Q: The target is the HTH-type transcriptional regulator SarZ from Cellvibrio sp. PSBB006: MYYCIPWNILSRVAMKIPPSLLGAGVQCLSIVYQQLAARLNRQLEPLGLNMTQISLLTHLVHANREETVLGLAQTMQMNQPAVTKAIQAMDVRGWVQKRKCKKDARVSYVTVTADGKDHLNRAQQACVPLLQKTFSGLEEQELRQLIDLLQKINNTAWKSDQPSAE

The starting design is a 74-residue minibinder: SENRENRRRFNELMRQAIDVLFEIHENGATDENKEEYKRLLSEAYDVYLKMGDDISIEGRKFFHFMFSLMYKFV

Backbone model:
């Protein structure tokens, strides 16, 4: 989700950072996120994957167990018709295997196949050059500094023991 | 509350995973630190699944994709 924080909301918080500099920081983070997300999604298209499908494959590989289609939709907090459609498409491609429960035909079980694991691996490999390109303009020390700064944000802004720590 | 606690735990697990990546960068990969990294990621994923409606549907999809990529760094 792309955020834009209105100026009048910022003035209600104890301000230590000038608004123009805060705006520049927020805008830079938002642009990097948007560019990376869009480019990663485009890498999936030639592989016949969308974000729903790669999310489901990732989960099925992680869980390494048989799941029901309903349980999968609940666990992933996804729309069940979208999950059903994605699972059917991947079943046709041989990336997952569906089987109906013998005792209840309304229940379908899903597992990832070896071909599905291999396809996820190929999708991941296709994205590695993009990840390399993302940081390629930085020297190693600059990348180290960026990581340290991002960690500092994550360690201070969200982990308050009390309401409003920053 | 429980969702706030889950976010804190997720963030801590991810911080620990990043520390292991720095250890690997500085001292080299071993079977032990690769497995620790993967364990931390797996535990973080399980915590992430418990985090509630604070995350948009599109944000959750992007995270799953990024999570799948995180295993490729070791």
């Amino acid at each position: 989700m792309y955020y834009c924080i209105p100026w009048n909301i910022l003035s209600r918080v104890a301000m230590k950072i000038p608004p123009s500099l805060l705006g520049a920081g927020v805008q830079c983070l938002s642009i990097v996120y948007q560019q990376l997300a869009a480019r990663l999604n485009r890498q999936l298209e030639p592989l016949g994957l969308n974000m729903t499908q790669i999310s489901l494959l990732t989960h099925l590989v992680h869980a390494n167990r048989e799941e029901t289609v309903l349980g999968l939709a609940q666990t992933m907090q996804m729309n069940q018709p979208a999950v059903t459609k994605a699972i059917q498409a991947m079943d046709v491609r041989g990336w997952v295997q569906k089987r109906k429960c013998k005792k209840d035909a309304r229940v379908s079980y899903v597992t990832v196949t070896a071909d599905g694991k291999d396809h996820l691996n190929r999708a991941q490999q296709a994205c590695v050059p993009l990840l390399q390109k993302t940081f390629s303009g930085l020297e190693e020390q600059e990348l180290r500094q960026l990581i340290d700064l991002l960690q500092k944000i994550n360690n201070t802004a969200w982990k308050s023991d009390q309401p409003s720590a920053e | 509350s429980e969702n706030r606690e889950n976010r804190r735990r997720f963030n801590e697990l991810m911080r620990q995973a990043i520390d292991v990546l720095f250890e690997i960068h500085e001292n080299g990969a071993t079977d032990e630190n690769k497995e620790e990294y993967k364990r931390l990621l797996s535990e973080a994923y399980d915590v992430y699944l418990k985090m509630g409606d604070d995350i948009s549907i599109e944000g959750r999809k992007f995270f799953h994709f990024m999570f799948s990529l995180m295993y490729k760094f070791v």

Where do they meet?

A: The binder's third helix lies along a largely helical site, with Phe62, Phe65 and Leu69 against a mostly hydrophobic patch that includes the target's Tyr33, Leu40, Ile54 and Cys127. Its second helix meets the target's His59 and His62, and its first reaches Arg144 and Ile147. All structures and binding outcomes here come from prediction, and none from experiment.

Q: I'm tempted to drop the binder substitution Phe22→Tyr. Would that mean missing a better binder?

A: No, it is predicted to bind about the same. In the first helix, Phe22 rests against the target's Ile147. Tyrosine keeps that contact and adds Arg144, to no evident benefit.

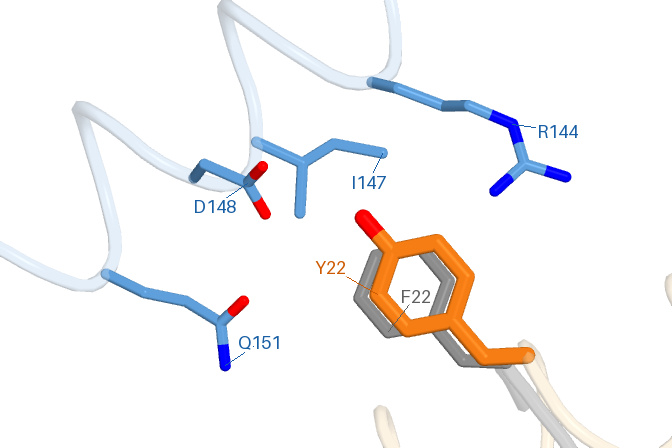
Phe22→Tyr, with the old side chain in gray, the new in orange, and the target's Arg144, Ile147, Asp148 and Gln151 in blue. These views use one predicted model apiece and draw its polar contacts as dashes; the discussion ignores those that don't recur across predictions.

Q: Good or bad for binding: Phe22→Thr?

A: Neither, by prediction. The small threonine loses Ile147 and only grazes Arg144, while the binder's Phe62 picks up the target's Leu36. The ring at 22 appears dispensable here.

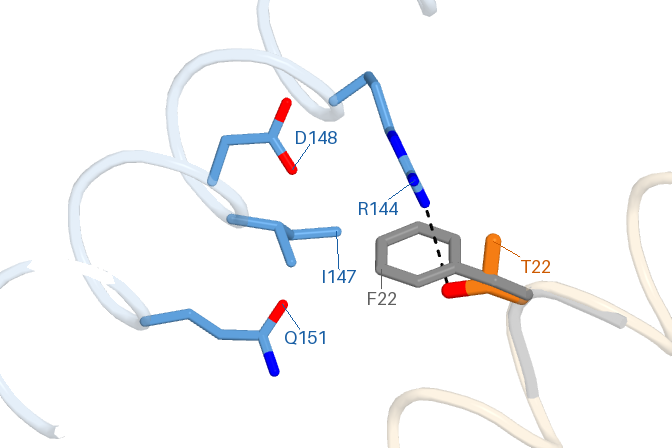
Phe22→Thr beside the target's Arg144, Ile147, Asp148 and Gln151.

Q: Does Arg8→Ala weaken or strengthen the grip?

A: The modelled grip is essentially unchanged. Arg8, early in the first helix, only brushes the target's Asp161, and alanine sits against Gln162 instead. The charge probably contributes little.

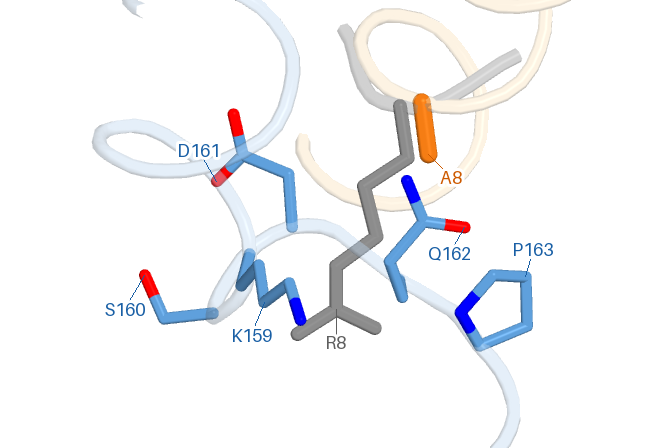
Arg8→Ala near the target's Asp161, Gln162 and Pro163.

Q: Arg15→Gln, Asp53→Ser and His64→Ile together: keep or toss?

A: Keep; predicted binding improves, and this variant becomes the incumbent, the design to beat. In the first helix, Arg15 skims the target's Asn155, whereas glutamine hydrogen-bonds to Gln151. Loop position 53 stays marginal to the target's Gln77. In the third helix, isoleucine retains histidine's contacts with the target's Ser55 and Met76 and adds Thr58. A branched hydrophobic side chain may fit that spot better, but no one substitution can be credited.

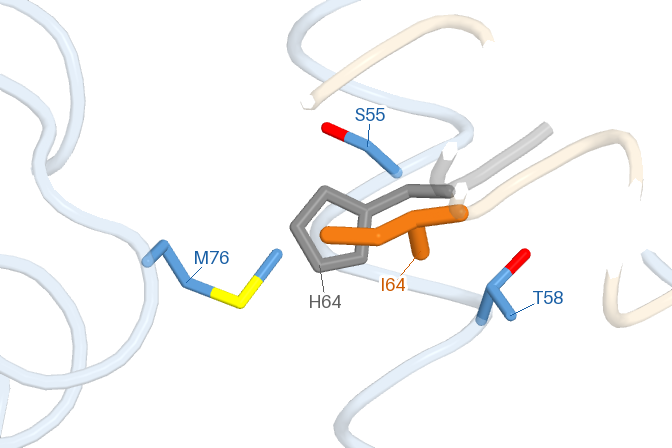
His64→Ile among the target's Ser55, Thr58 and Met76.

Q: What would you expect from Ile64→Arg?

A: Expect much weaker binding. Arginine still meets Ser55 and Met76 and even hydrogen-bonds to the Met76 backbone, but it loses Thr58. The binder's Arg60 also trades backbone hydrogen bonds with the target's Thr75 and Met76 for one with Gln77. A long, charged side chain likely fits poorly here.

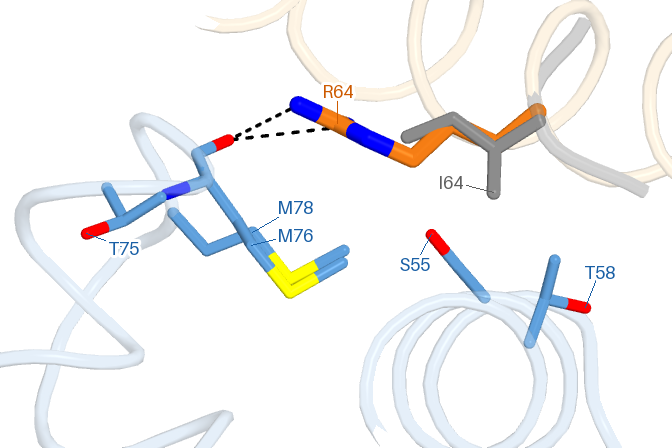
Ile64→Arg with the target's Ser55, Thr58, Thr75, Met76 and Met78.

Q: Is the variant with Ile18→Val, Met51→Phe and Ile64→Met a poorer binder than the incumbent?

A: Yes, it is predicted to be poorer. Position 18, in the first helix, hardly reaches the target's Gln151 either way. The binder's loop residue Met51 makes a backbone hydrogen bond to Gln77, while phenylalanine has no lasting contact. Met64 keeps Ser55 and Thr58 but loses Met76. Either loss could matter, though other binder residues gain contacts with Gln77.

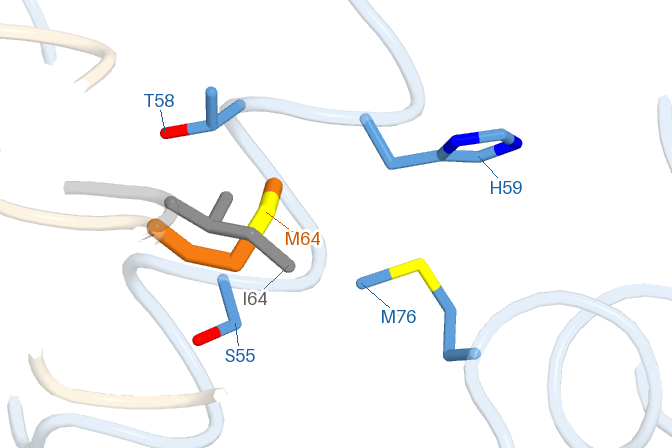
Ile64→Met beside the target's Ser55, Thr58, His59 and Met76.

Q: Would skipping Phe22→Tyr on the present incumbent mean missing a better binder?

A: No, computed binding is about the same. Tyrosine again adds Arg144 to the Ile147 contact, and the incumbent keeps phenylalanine.

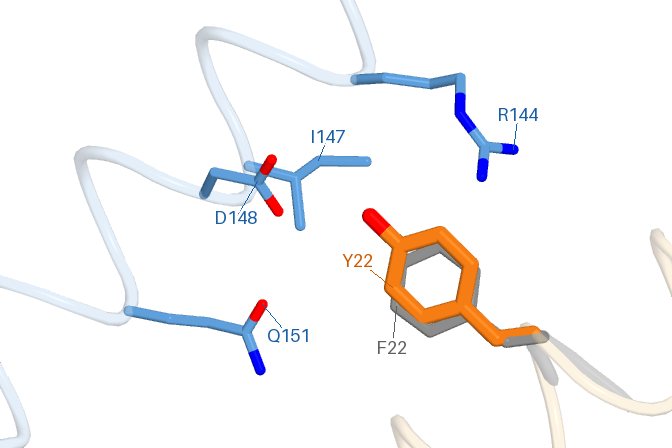
Phe22→Tyr near the target's Arg144, Ile147, Asp148 and Gln151.

Q: Good or bad for binding: Phe62→Met?

A: Good, according to the prediction, and it joins the incumbent. In the third helix, Phe62 contacts the target's Tyr33, Leu36, Ala37 and Leu40, and methionine keeps all but Leu36. A flexible hydrophobic chain may settle here more easily than a rigid ring. The first helix's contacts also change: Asn11 gains a hydrogen bond to the target's Asn154 backbone, Gln15 gains one to Asn155, and Ile18 meets Ile147, while His25 loses its bond to Glu140.

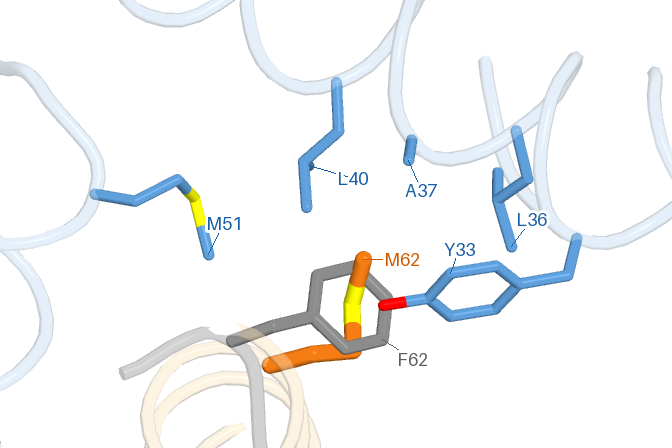
Phe62→Met among the target's Tyr33, Leu36, Ala37, Leu40 and Met51.

Q: Do Phe22→Tyr, Ile57→Val and Glu58→Pro together weaken or strengthen the grip?

A: They weaken the modelled grip greatly. Phe22 now touches both Arg144 and Ile147, and tyrosine keeps only Ile147. In the third helix, position 57 stays peripheral to Gln77, and proline loses glutamate's faint contact with Tyr33. The binder's Met62 also parts from Tyr33, and the new Asn11 and Ile18 contacts go. This variant alone cannot show which substitution is responsible.

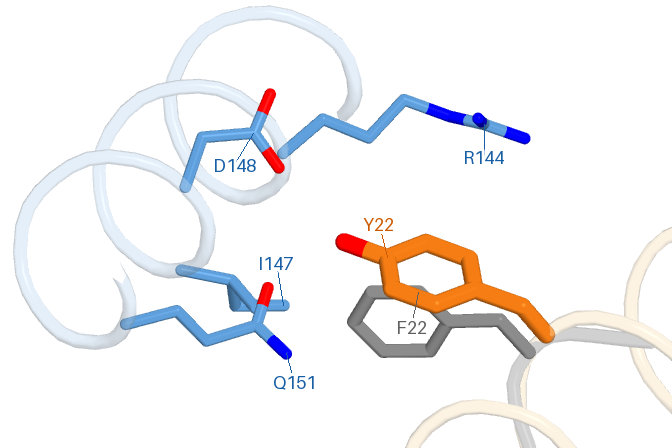
Phe22→Tyr alongside the target's Arg144, Ile147, Asp148 and Gln151.

Q: Arg4→Glu: keep or toss?

A: Either, as predicted binding hardly moves, so the incumbent stands. Near the binder's tip, Arg4 brushes the target's Asp161 and Gln162, whereas glutamate hydrogen-bonds to Ser160. Arg60 loses its bond to the Thr75 backbone. Position 4 seems to tolerate either charge.

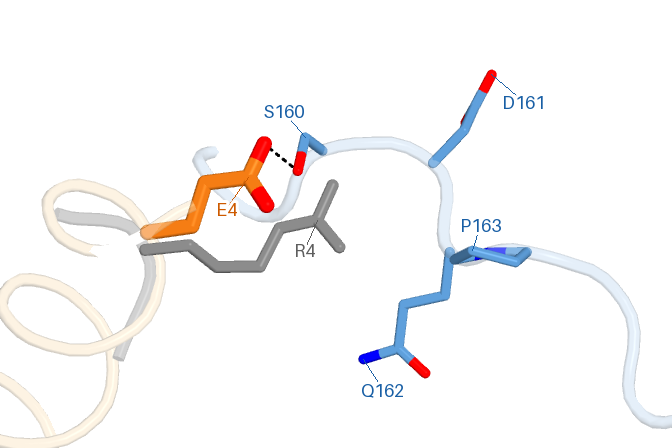
Arg4→Glu near the target's Ser160, Asp161, Gln162 and Pro163.

Q: What would you expect from Glu58→Pro alone?

A: Expect far weaker binding. Losing a faint touch on Tyr33 hardly explains that. Proline lacks a backbone amide hydrogen and restricts the chain, so it may disturb the third helix and the way the binder sits. Consistent with this, distant Asn11 loses the target's Asn154, and Ile18 loses Ile147 and Gln151. Proline could also account for the earlier triple variant's decline.

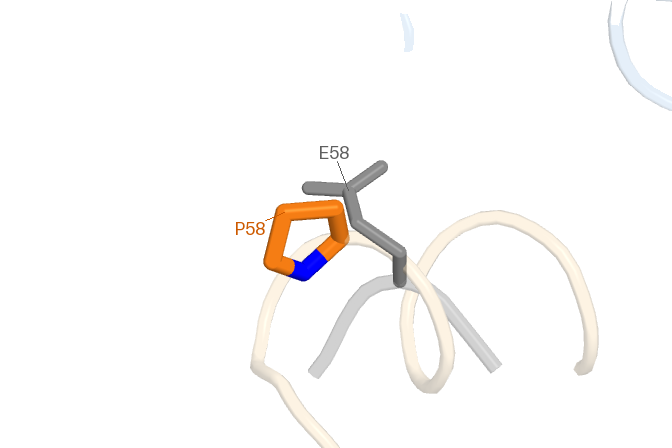
Glu58→Pro, with no target residue close enough to be drawn.

Q: Is the variant with His25→Tyr, Ser42→Asn and Lys72→Met poorer than the incumbent?

A: Yes, its predicted binding is poorer. Tyr25, in the first helix, replaces a slight contact with Arg144 with a hydrogen bond to Glu140. Asn42, in the second, sits more firmly than serine against the target's His62. Late in the third, Met72 keeps the target's Gln124 and adds Gln125, but cannot make lysine's hydrogen bond to Asn121. Asn11 and Gln15 also lose their bonds to Asn154 and Asn155. These losses may outweigh the gains, though the cause isn't isolated.

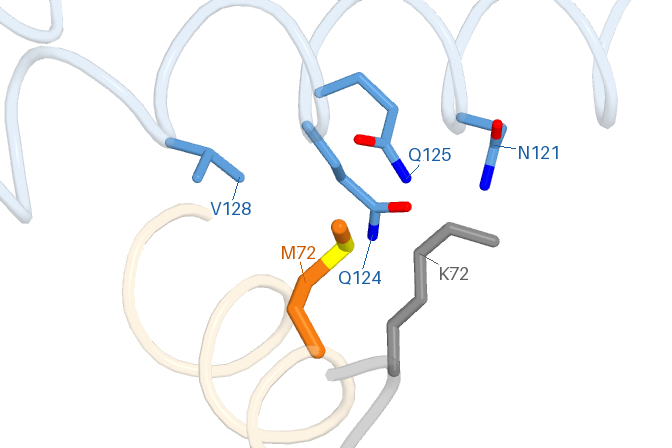
Lys72→Met with the target's Asn121, Gln124, Gln125 and Val128.

Q: If I drop Glu26→Asp, am I missing a better binder?

A: No, it should bind about the same, by prediction. Though shorter, aspartate preserves this first-helix position's salt bridge with the target's Arg144.

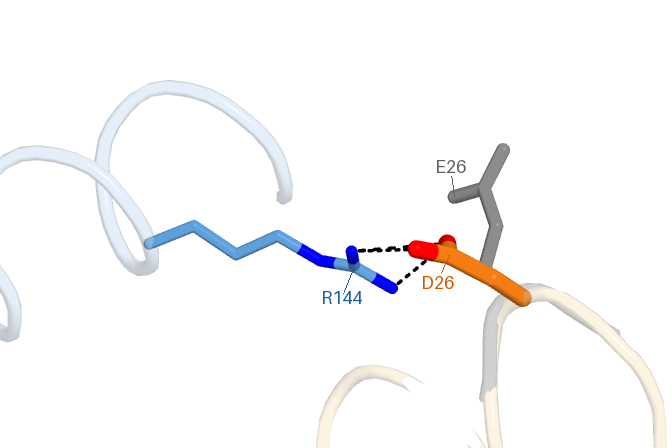
Glu26→Asp facing the target's Arg144.

Q: Good or bad: Glu26→Phe, Tyr45→Gln and Phe73→Ile?

A: Bad for predicted binding. Phe26 lies against Arg144 but cannot form the salt bridge. In the second helix, Gln45 hydrogen-bonds to the target's His62, giving up tyrosine's bond to His59. Near the binder's end, Phe73 covers the target's Gln124, Gln125 and Val128, whereas isoleucine only grazes Leu131. Any of these could contribute.

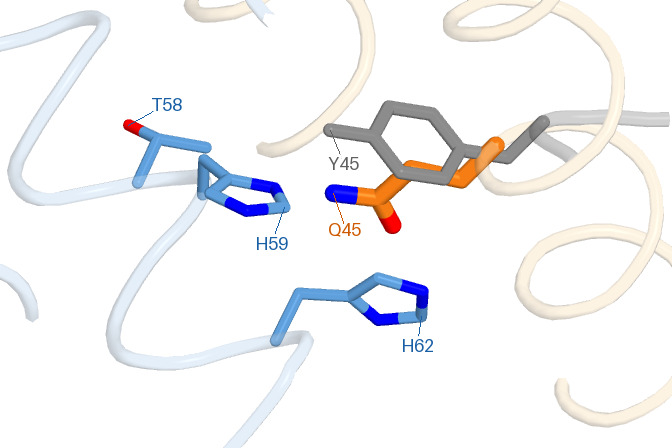
Tyr45→Gln beside the target's Thr58, His59 and His62.

Q: Do Gln15→Met, Ser42→Leu and Phe67→His weaken or strengthen the grip?

A: Neither; the computed grip is much the same, and the incumbent stays. Met15 forfeits the hydrogen bonds to Gln151 and Asn155. Position 42 remains marginal to the target's His62, and His67, in the third helix, loses phenylalanine's contact with that residue. The contacts don't explain the lack of a penalty, but those bonds may be inessential.

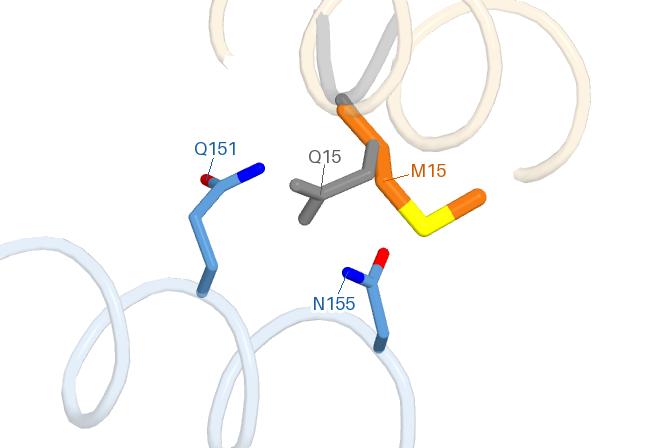
Gln15→Met near the target's Gln151 and Asn155.

Q: Met51→Leu, Ile64→Met and Tyr71→Asp: keep or toss?

A: Toss; predicted binding worsens sharply. Leu51 preserves the backbone bond to Gln77. Met64, however, loses Thr58 and only skims Ser55 and Met76, and Asp71, in the third helix, gives up tyrosine's contact with the target's His62. The first helix loses contacts too. Poorer packing along the third helix is a plausible cause, but the substitutions can't be separated.

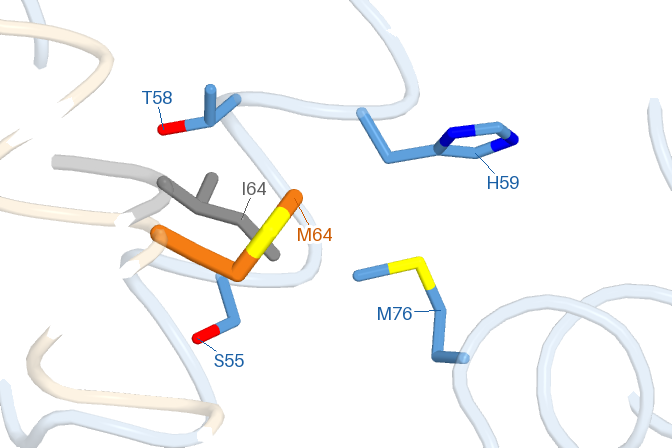
Ile64→Met with the target's Ser55, Thr58, His59 and Met76.

Q: Which design is best overall?

A: The incumbent carrying Arg15→Gln, Asp53→Ser, Phe62→Met and His64→Ile, which has a confidently modelled interface and is predicted to bind far better than the start: SENRENRRRFNELMQQAIDVLFEIHENGATDENKEEYKRLLSEAYDVYLKMGSDISIEGRKMFIFMFSLMYKFV

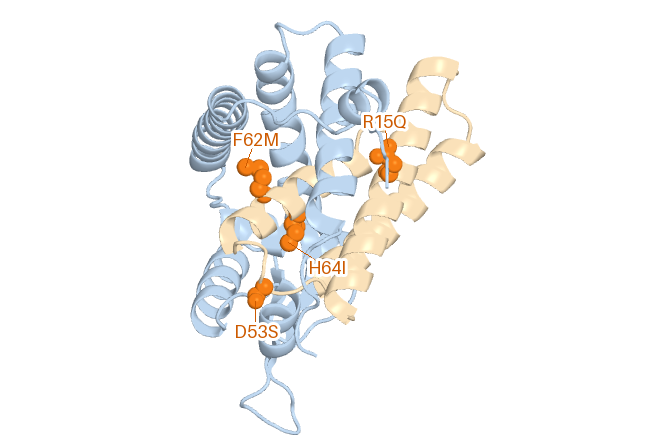
The final complex, with the target in pale blue, the binder in pale orange, and side chains that differ from the start as orange spheres.

Q: So what does this target want from a binder?

A: The predictions favor a third helix with well-fitted hydrophobic side chains: flexible Met62 against the target's Tyr33, Ala37 and Leu40, and branched Ile64 against Ser55, Thr58 and Met76. Phe65, never varied, sits against the target's Leu40, Ile54 and Cys127.

Around that core, they support keeping an acid at 26 for Arg144, Tyr45 and Tyr71 for the target's histidines, Lys72 for Asn121, and Phe73 for Gln124 to Val128, though these were only removed in combinations. Binder positions 4, 8 and 22 look tolerant, and 15 may be too.

The clearest things to avoid are proline at 58 and arginine at 64, with methionine at 64 also suspect. An extra contact or hydrogen bond does not by itself improve predicted binding.